Q: How does an antibody grip a site where greasy side chains sit among loops of polar backbone? Covering the former is favorable, but burying the latter costs hydrogen bonds to water. The site belongs to a cystatin domain-containing protein from Flavobacterium.

Target: MSDNAQLENETLLGGWTNYHAPTPADLAVFSEALNGLLGVRYRPTLVATQIVSGTNYRFQCIASVVHSGLTYDVIASIYRPLRGKSVLVEITPI

Starting antibody Fv: VH: QVQLVQSGAEVKKPGASVKVSCKASGYTFTNYFMEWVRQAPRQGLEWMGEIWPLINIKRLNQKFKDRVTMTRDTSTSTVYMELSSLRSEDTAVYYCARLHYELGLDYWGQGTLVTVSS VL: DIVMTQTPLSLSVTPGQPASISCRSSQSLLSSDGYTFLYWYLHKPGQPPQLLIYEVSNRASGVPDRFSGSGSGTDFTLKISRVEAEDVGVYYCMQGSQLSTTFGGGTKVEIK

Computed backbone of the complex, before any changes:
């Protein structure tokens, strides 16, 4: 194993990961945070995380109004606390 | 509870402009497109356009695009539709409606009558 | 733009009898993702339009089960199994497509 792999693991405590495909657990966090906010459909494509007291998520998303077919690239920022429900912090354009 | 409250009725002369407001409450304003639909006397419903308050993106019916301006104020959760160069055929009730990605136009404002007469 | 054609233009219905309204689109409303963005609205006198049916066949919250929607592709139907006095008004189909939103011309339902 390379020292870079171990160092990357250690620096992830408070740093952001690289963007990667969302796992099923990541998608569950996404779904919980966007539940009830269904004006626009968001399809997450990539995610990065940051360990804090809980976990911060940045989801790259394709956003669309389902009936129009037009799409926009956005970042959904979500905070998952140690206890309680994941919450949507903001949505920003890429 | 979701509410959309529109500004009051207006009487205008041909060539003037009208600006109708739509104040939203009871939901996260920026996460839903707001649509504008009008109905002229003895006519059906006609889509005018939409605005996404989050990032201020608009899509307008080509019929109106040179005469319609849509704006929003996120601090007051209000959308505005301004129609310029008014003609008598613009006499109508103007509605705002919230667009839900699955349900479509699920909540509507009470409507604003705009009368254009000389 | 997708043209939405409703028939009939009006219906005069004996209370308790069924009603059927047709909506035809000039192009298929089936999206590449397999969704069909076809909606039905009721516009009662003195009120704003009210959502009845979304995505062809799903009743909106609080809509009585006497209302049902069906269809696919370009042909869609709204049925009222037993018309009641409160059902009077103008019914509109609506499509949401990639380019625009369009309504059918409306079908006026009256009690005779």
């Amino acid at each position: 194993m390379s020292d870079n792999a171990q160092l990357e693991n250690e620096t992830l405590l408070g740093g952001w990961t690289n963007y990667h495909a969302p796992t099923p657990a990541d998608l569950a966090v996404f779904s919980e945070a966007l539940n009830g906010l269904l004006g626009v459909r968001y399809r997450p494509t990539l995610v990065a995380t940051q360990i804090v007291s809980g976990t911060n998520y940045r989801f790259q998303c394709i956003a669309s109004v389902v009936h129009s077919g037009l799409t926009y690239d956005v970042i959904a920022s979500i905070y998952r606390p140690l206890r309680g429900k994941s919450v949507l912090v903001e949505i920003t354009p890429i | 509870q979701v509410q959309l409250v529109q500004s009051g009725a207006e009487v205008k002369k041909p060539g003037a402009s009208v600006k109708v407001s739509c104040k939203a409450s009871g939901y996260t304003f920026t996460n839903y497109f707001m649509e504008w639909v009008r109905q002229a006397p003895r006519q059906g419903l006609e889509w005018m356009g939409e605005i996404w308050p989050l990032i201020n993106i608009k899509r307008l019916n080509q019929k109106f695009k040179d005469r319609v301006t849509m704006t929003r104020d996120t601090s007051t959760s209000t959308v505005y539709m301004e129609l310029s160069s008014l003609r008598s055929e613009d006499t109508a009730v103007y509605y705002c409606a919230r667009l839900h990605y699955e349900l479509g136009l699920d909540y509507w404002g009470q409507g604003t009558l705009v009368t254009v007469s000389s | 733009d997708i043209v939405m054609t409703q028939t009939p233009l009006s219906l005069s219905v004996t209370p308790g009898q069924p009603a059927s309204i047709s909506c035809r689109s000039s192009q298929s409303l089936l999206s590449s993702d397999g969704y069909t963005f076809l909606y039905w609205y009721l516009h009662k006198p003195g009120q704003p339009p009210q959502l009845l049916i979304y995505e062809v066949s799903n009743r909106a919250s609080g809509v009585p089960d006497r209302f049902s929607g069906s269809g696919s592709g370009t042909d869609f139907t709204l049925k009222i199994s037993r018309v009641e006095a409160e059902d009077v008004g103008v019914y509109y189909c609506m499509q949401g497509s990639q380019l625009s939103t369009t309504f059918g011309g409306g079908t006026k339902v009256e009690i005779k």

A: The starting design lies across two target loops, Leu37 to Val40 and Val65 to Leu70, and the neighboring strands. All structures and binding effects here come from computational prediction, not from experiment. H: and L: mark the antibody's heavy and light chains, and target residues have no prefix. Numbering is sequential along each chain, without an antibody scheme. Each trial is compared with the best so far, the working design.

Q: What does H:Tyr101Arg/L:Ser97Asn do?

A: Predicted affinity falls sharply. H:Tyr101, in CDR-H3, originally touches Leu38, Val40, Arg41 and Val66, and makes backbone hydrogen bonds to Leu38 and Gly39. The backbone of L:Ser97, in CDR-L3, bonds to that of His67. The variant cannot be placed reliably, so repulsion between the new arginine and Arg41 is only a possibility.

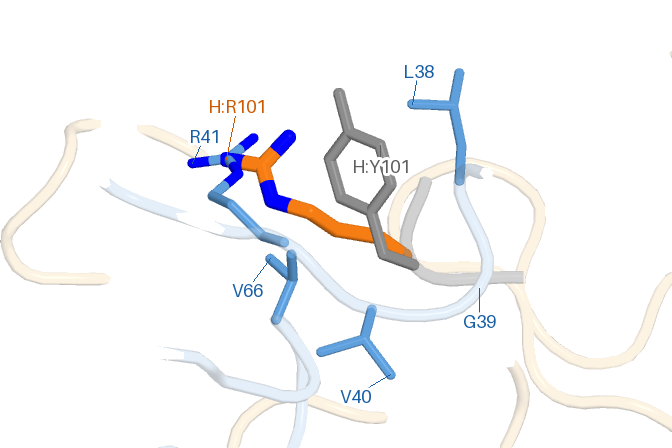
H:Tyr101Arg overlaid on the earlier pose, with the old side chain gray, the new one orange, and target residues including Leu38, Arg41 and Val66 blue. The close-ups each come from a single predicted structure, whose polar contacts are dashed; some don't hold up in repeat predictions, and the text doesn't count them.

Q: And H:Asn31Leu/L:Gln98Leu?

A: It ranks lower. H:Asn31, in CDR-H1, only grazes the Leu37 loop and Tyr42, while L:Gln98, in CDR-L3, skims His67 to Gly69. These faint contacts do not explain the loss, and the variant's binding position is uncertain.

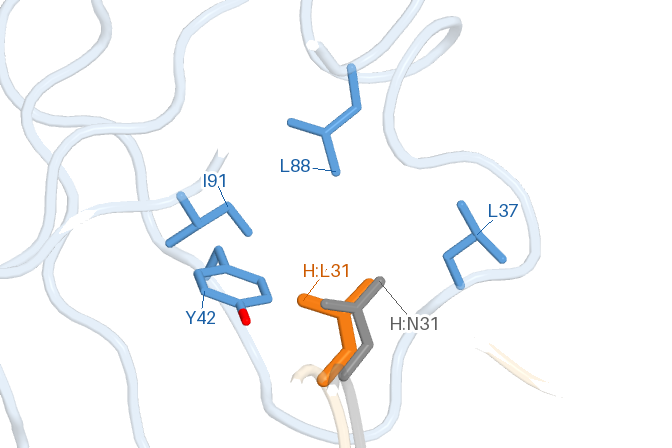
H:Asn31Leu with target Leu37, Tyr42, Leu88 and Ile91.

Q: How does H:Asn31Glu/H:Arg59Lys/L:Phe37Ile fare?

A: The modelled interaction gets stronger, and this becomes the working design. H:Glu31 rests against Leu37 and hydrogen-bonds to the Leu38 backbone. H:Lys59, in CDR-H2, keeps arginine's contact with Leu70, and L:Ile37, in CDR-L1, keeps phenylalanine's with Val66. H:Tyr101 also trades packing against Leu38 for Ser64 and Val65. This trial alone cannot apportion the credit.

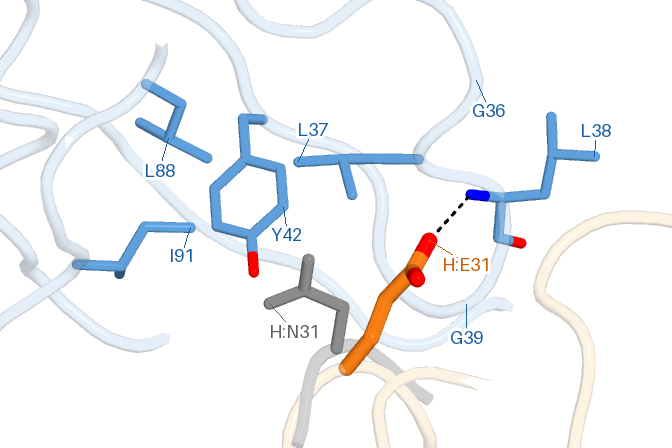
H:Asn31Glu with target Leu37, Leu38, Gly39 and Tyr42.

Q: What about reversing one of those, with H:Lys59Arg?

A: Predicted affinity rises, so arginine is carried forward. Both residues lie against Leu70, though the broad guanidinium group may fit there better. Elsewhere, H:Leu99 moves from His67 to Val66, and His67 gains contacts with H:Tyr101 and L:Tyr35 while losing its hydrogen bond to L:Thr101.

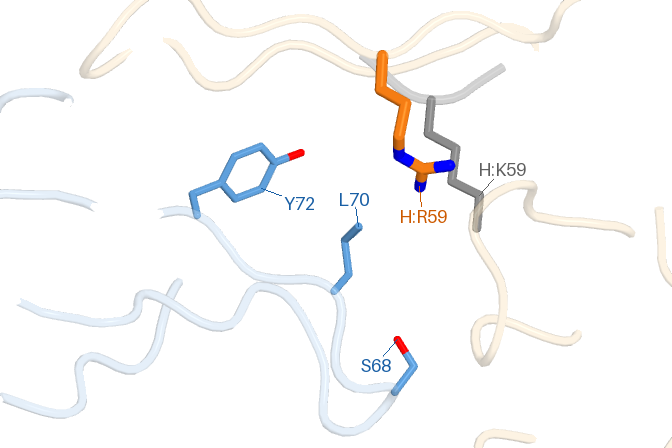
H:Lys59Arg with target Ser68, Leu70 and Tyr72.

Q: What happens with H:Trp52Val/H:His100Leu?

A: The pair is predicted to be strongly deleterious. H:Trp52, in CDR-H2, covers a hydrophobic patch formed by Val40, Tyr42, Ala63, Tyr72 and Val74, and H:His100, in CDR-H3, touches Leu38. Valine is probably too small for that patch, but no dependable structure emerges, and either mutation could contribute.

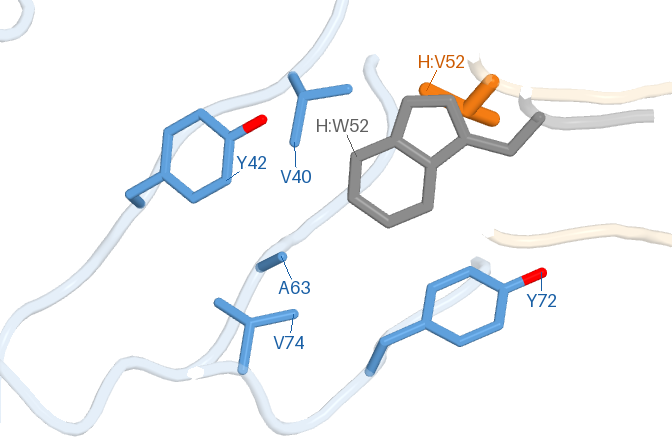
H:Trp52Val with target Val40, Tyr42, Ala63, Tyr72 and Val74.

Q: And the reversal L:Ile37Phe?

A: It is predicted to weaken binding, so isoleucine stays. Isoleucine now touches His67, whereas phenylalanine reaches both Val66 and His67. However, H:Leu99 loses Val66, and H:Tyr101 loses Ser64 and Val65. The larger ring may make its own contact at the expense of CDR-H3's fit against the same loop.

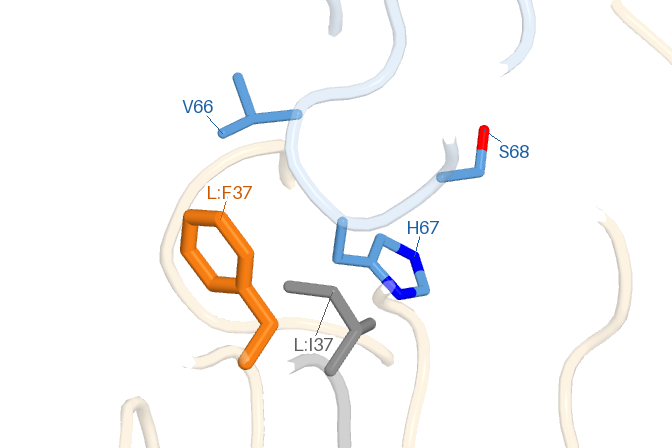
L:Ile37Phe with target Val66, His67 and Ser68.

Q: Where does H:Glu31Leu/L:Ser31Leu/L:Glu55His rank?

A: Far lower. In the working design, H:Glu31 bonds to the Leu38 backbone, L:Ser31 in CDR-L1 touches Ser68, and L:Glu55 in CDR-L2 hydrogen-bonds to His67. Replacing these polar partners plausibly disturbs the hold on both loops, though the new contacts cannot be read with confidence.

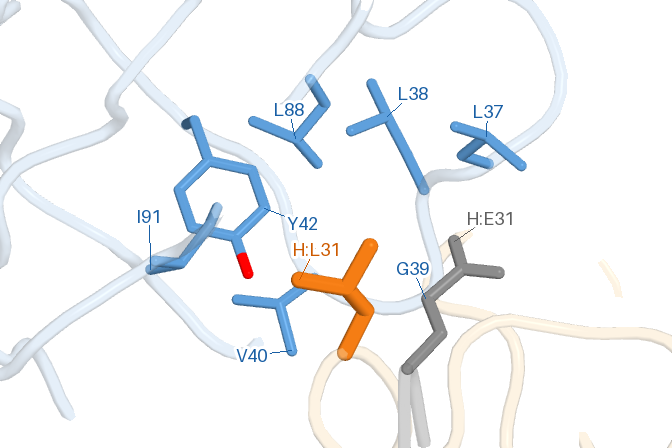
H:Glu31Leu with target Leu37 to Val40 and Tyr42.

Q: What comes of H:Phe33Leu/H:Leu99Asp/H:Tyr101Phe?

A: The modelled interaction gets much weaker. H:Phe33, in CDR-H1, spans Val40, Val65 and Tyr72, but leucine reaches only Val65. H:Asp99 hydrogen-bonds to His67, giving up leucine's contacts with Val65 and Val66. H:Phe101 leans toward Leu38 to Val40, leaving Ser64, Val65 and His67. Poorer cover of the valines may outweigh the new bond, although no single mutation can be blamed.

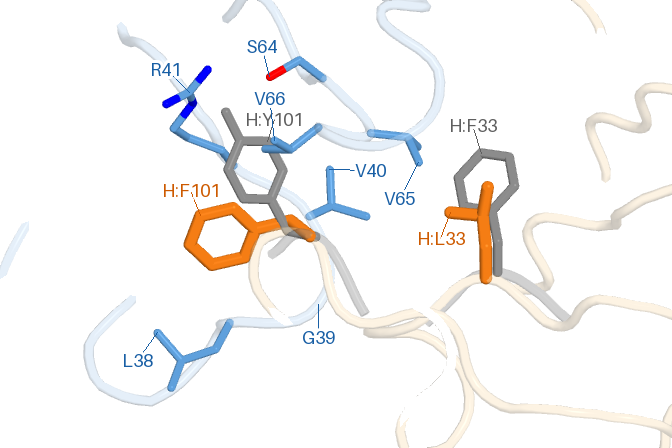
H:Tyr101Phe and H:Phe33Leu with target Leu38 to Arg41 and Ser64 to Val66.

Q: How about H:Glu31Asn/L:Gly96Ile?

A: Predicted affinity rises greatly, and both mutations enter the working design. In CDR-L3, glycine hardly reaches Val66, whereas L:Ile96 lies against Val66 and Leu70. H:Asn31 keeps glutamate's contacts, adds packing against Val40 and Tyr42, and hydrogen-bonds to the Val40 backbone and to Tyr42. Meanwhile, H:Tyr101 switches its backbone bonding from Leu38 and Gly39 to His67.

The same asparagine makes little contact in the starting design, so its role seems to depend on its surroundings. Isoleucine may fill a hydrophobic gap and help seat the target, but the two effects are not separated.

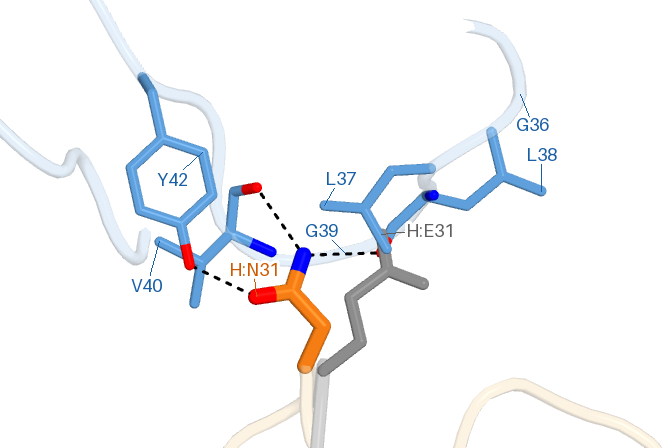
H:Glu31Asn with target Gly36 to Val40 and Tyr42.

Q: What is the effect of H:Phe33Tyr?

A: It is predicted to weaken binding severely. The ring still meets Val40, Val65 and Tyr72, but nearby H:Asn31 loses its side-chain bonds to the Leu38 and Val40 backbone. The added hydroxyl may be hard to accommodate in this nonpolar spot, nudging the loop out of alignment.

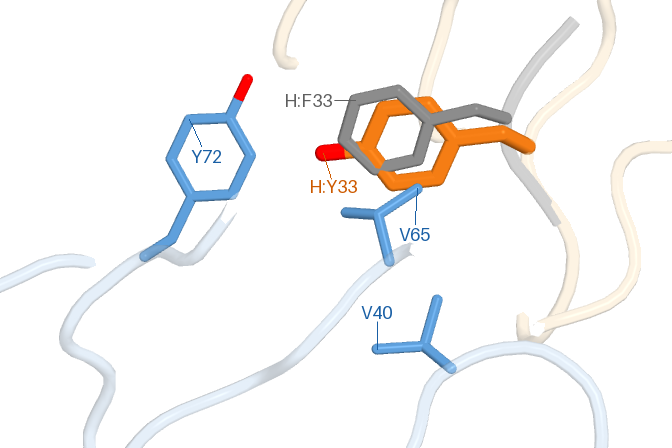
H:Phe33Tyr with target Val40, Val65 and Tyr72.

Q: And H:Asn31Tyr/L:Gln98His?

A: That variant ranks much lower. H:Tyr31 touches Leu37 and Leu88 but makes none of asparagine's hydrogen bonds, perhaps because it is too bulky. L:His98 keeps a backbone bond to Gly69, yet loses glutamine's contact with Leu70 and its bond to the Thr71 backbone. Either loss could matter.

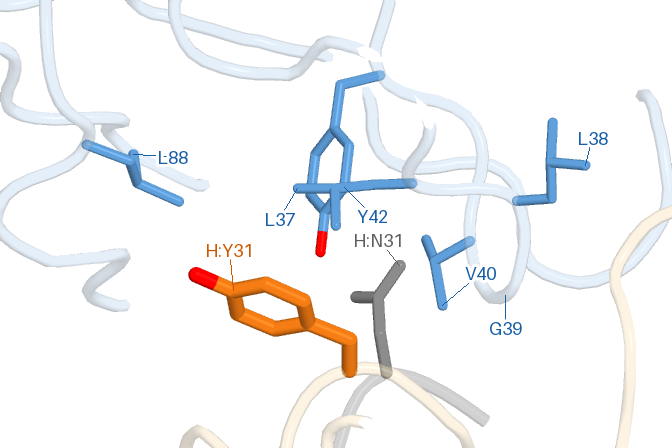
H:Asn31Tyr with target Leu37 to Val40, Tyr42 and Leu88.

Q: How does H:Tyr101Gln/L:Tyr39Val compare?

A: There is a steep fall in predicted affinity. H:Tyr101 lies against Arg41, Ser64, Val66 and His67, while L:Tyr39, in CDR-L1, only brushes Val66. Losing the broad heavy-chain ring is a plausible cause, but the light-chain tyrosine could support the antibody's own loops. The variant's modelled position is too uncertain to say more.

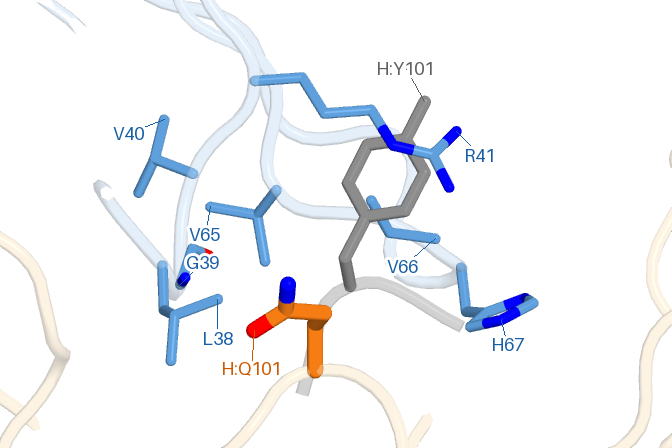
H:Tyr101Gln with target Arg41, Val65, Val66 and His67.

Q: What does H:Asn31Leu do alone?

A: It is predicted to be highly deleterious. Leucine retains only the Leu37 contact, and the hydrogen bonds to Leu38, Val40 and Tyr42 disappear. His67 also loses its bonds to H:Tyr101 and L:Tyr35. Because leucine is close to asparagine in size, the polar amide appears to be what this position needs.

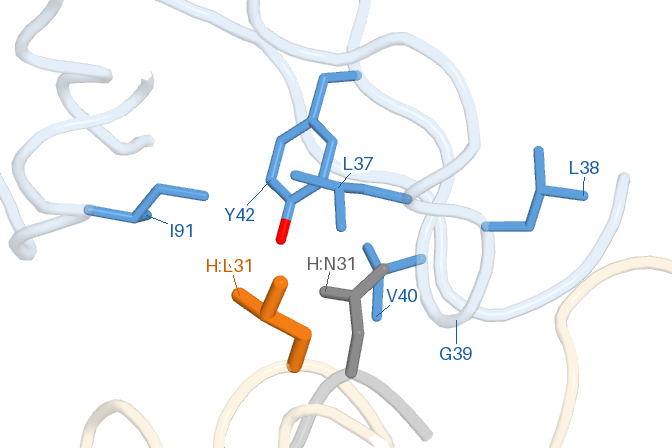
H:Asn31Leu with target Leu37 to Val40, Tyr42 and Ile91.

Q: What about H:Phe33Glu/H:Trp52Val/L:Tyr35Thr?

A: The modelled interaction gets far weaker, and the antibody shifts on the target. H:Glu33 touches Val65 and Val66 and bonds to the latter's backbone, but loses Val40 and Tyr72. H:Val52 meets Val65 and Tyr72, giving up Val40, Tyr42 and Val74. In CDR-L1, L:Thr35 makes no lasting contact where tyrosine holds His67 and Ser68. Together, the mutations probably remove too much aromatic surface.

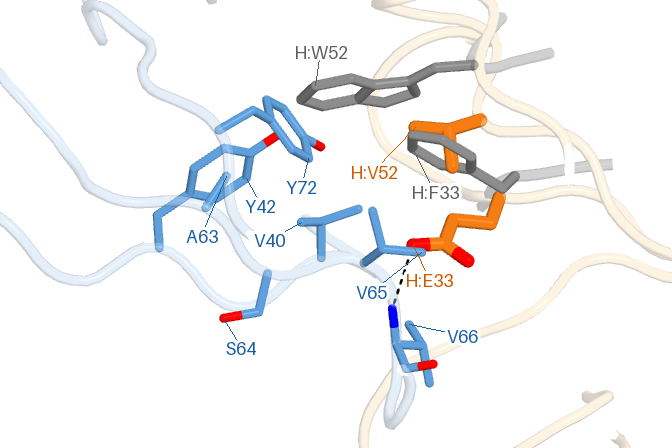
H:Phe33Glu and H:Trp52Val with target Val40, Tyr42, Val65, Val66 and Tyr72.

Q: And H:Trp52Tyr/H:Arg59Glu/L:Ile96Leu?

A: Predicted affinity falls a long way. The mutations shrink the ring over Val40, Tyr42, Tyr72 and Val74, reverse the charge beside Leu70, and alter the branching against Val66 and Leu70. Any of these might spoil the fit, and there is no trustworthy arrangement of the complex to show which.

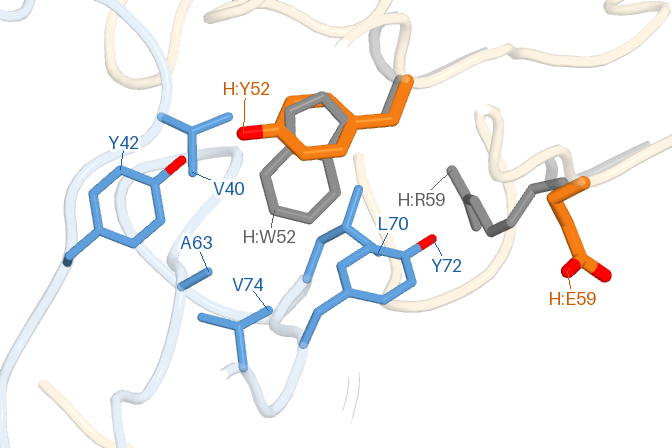
H:Trp52Tyr and H:Arg59Glu overlaid on the earlier pose, with target Val40, Tyr42, Leu70, Tyr72 and Val74.

Q: Which design ranks highest overall?

A: The one produced by H:Glu31Asn/L:Gly96Ile. It ranks far higher than the start, and its interface is predicted with confidence. With H:Asn31 and H:Arg59 restored, it differs from the start only by L:Phe37Ile/L:Gly96Ile.

Its sequence: VH: QVQLVQSGAEVKKPGASVKVSCKASGYTFTNYFMEWVRQAPRQGLEWMGEIWPLINIKRLNQKFKDRVTMTRDTSTSTVYMELSSLRSEDTAVYYCARLHYELGLDYWGQGTLVTVSS VL: DIVMTQTPLSLSVTPGQPASISCRSSQSLLSSDGYTILYWYLHKPGQPPQLLIYEVSNRASGVPDRFSGSGSGTDFTLKISRVEAEDVGVYYCMQISQLSTTFGGGTKVEIK

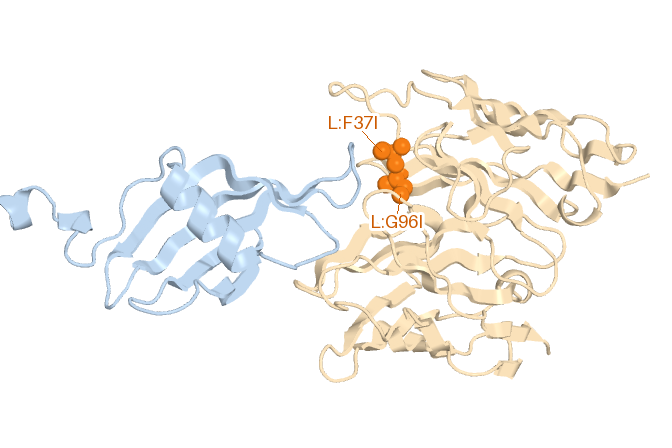
The whole final complex, with the target pale blue, the antibody pale orange, and side chains that differ from the start as orange spheres.

Q: So what does this target want from a binder?

A: The predictions favor a hydrophobic center bordered by well-placed hydrogen bonds. In the center, the aromatic H:Phe33 and H:Trp52 cover the patch around Val40 and Tyr72, while the aliphatic H:Leu99 and L:Ile96 cover Val65, Val66 and Leu70. H:Tyr101 bridges Arg41 and the His67 loop. At the border, a compact amide, H:Asn31, engages Tyr42 and the backbone of Leu38 and Val40, and L:Tyr35, L:Glu55 and L:Gln98 supply polar partners from His67 to Thr71.

Single mutations give the clearest preferences: H:Asn31 over leucine, H:Phe33 over tyrosine, H:Arg59 over lysine, and L:Ile37 over phenylalanine. The rest relies on combined mutations and modelled contacts, which argue against shrinking the aromatic side chains, putting charges against the valines, or replacing polar partners with greasy ones. Even a mutation that keeps all its own contacts can lower predicted affinity, apparently by disturbing those of its neighbors.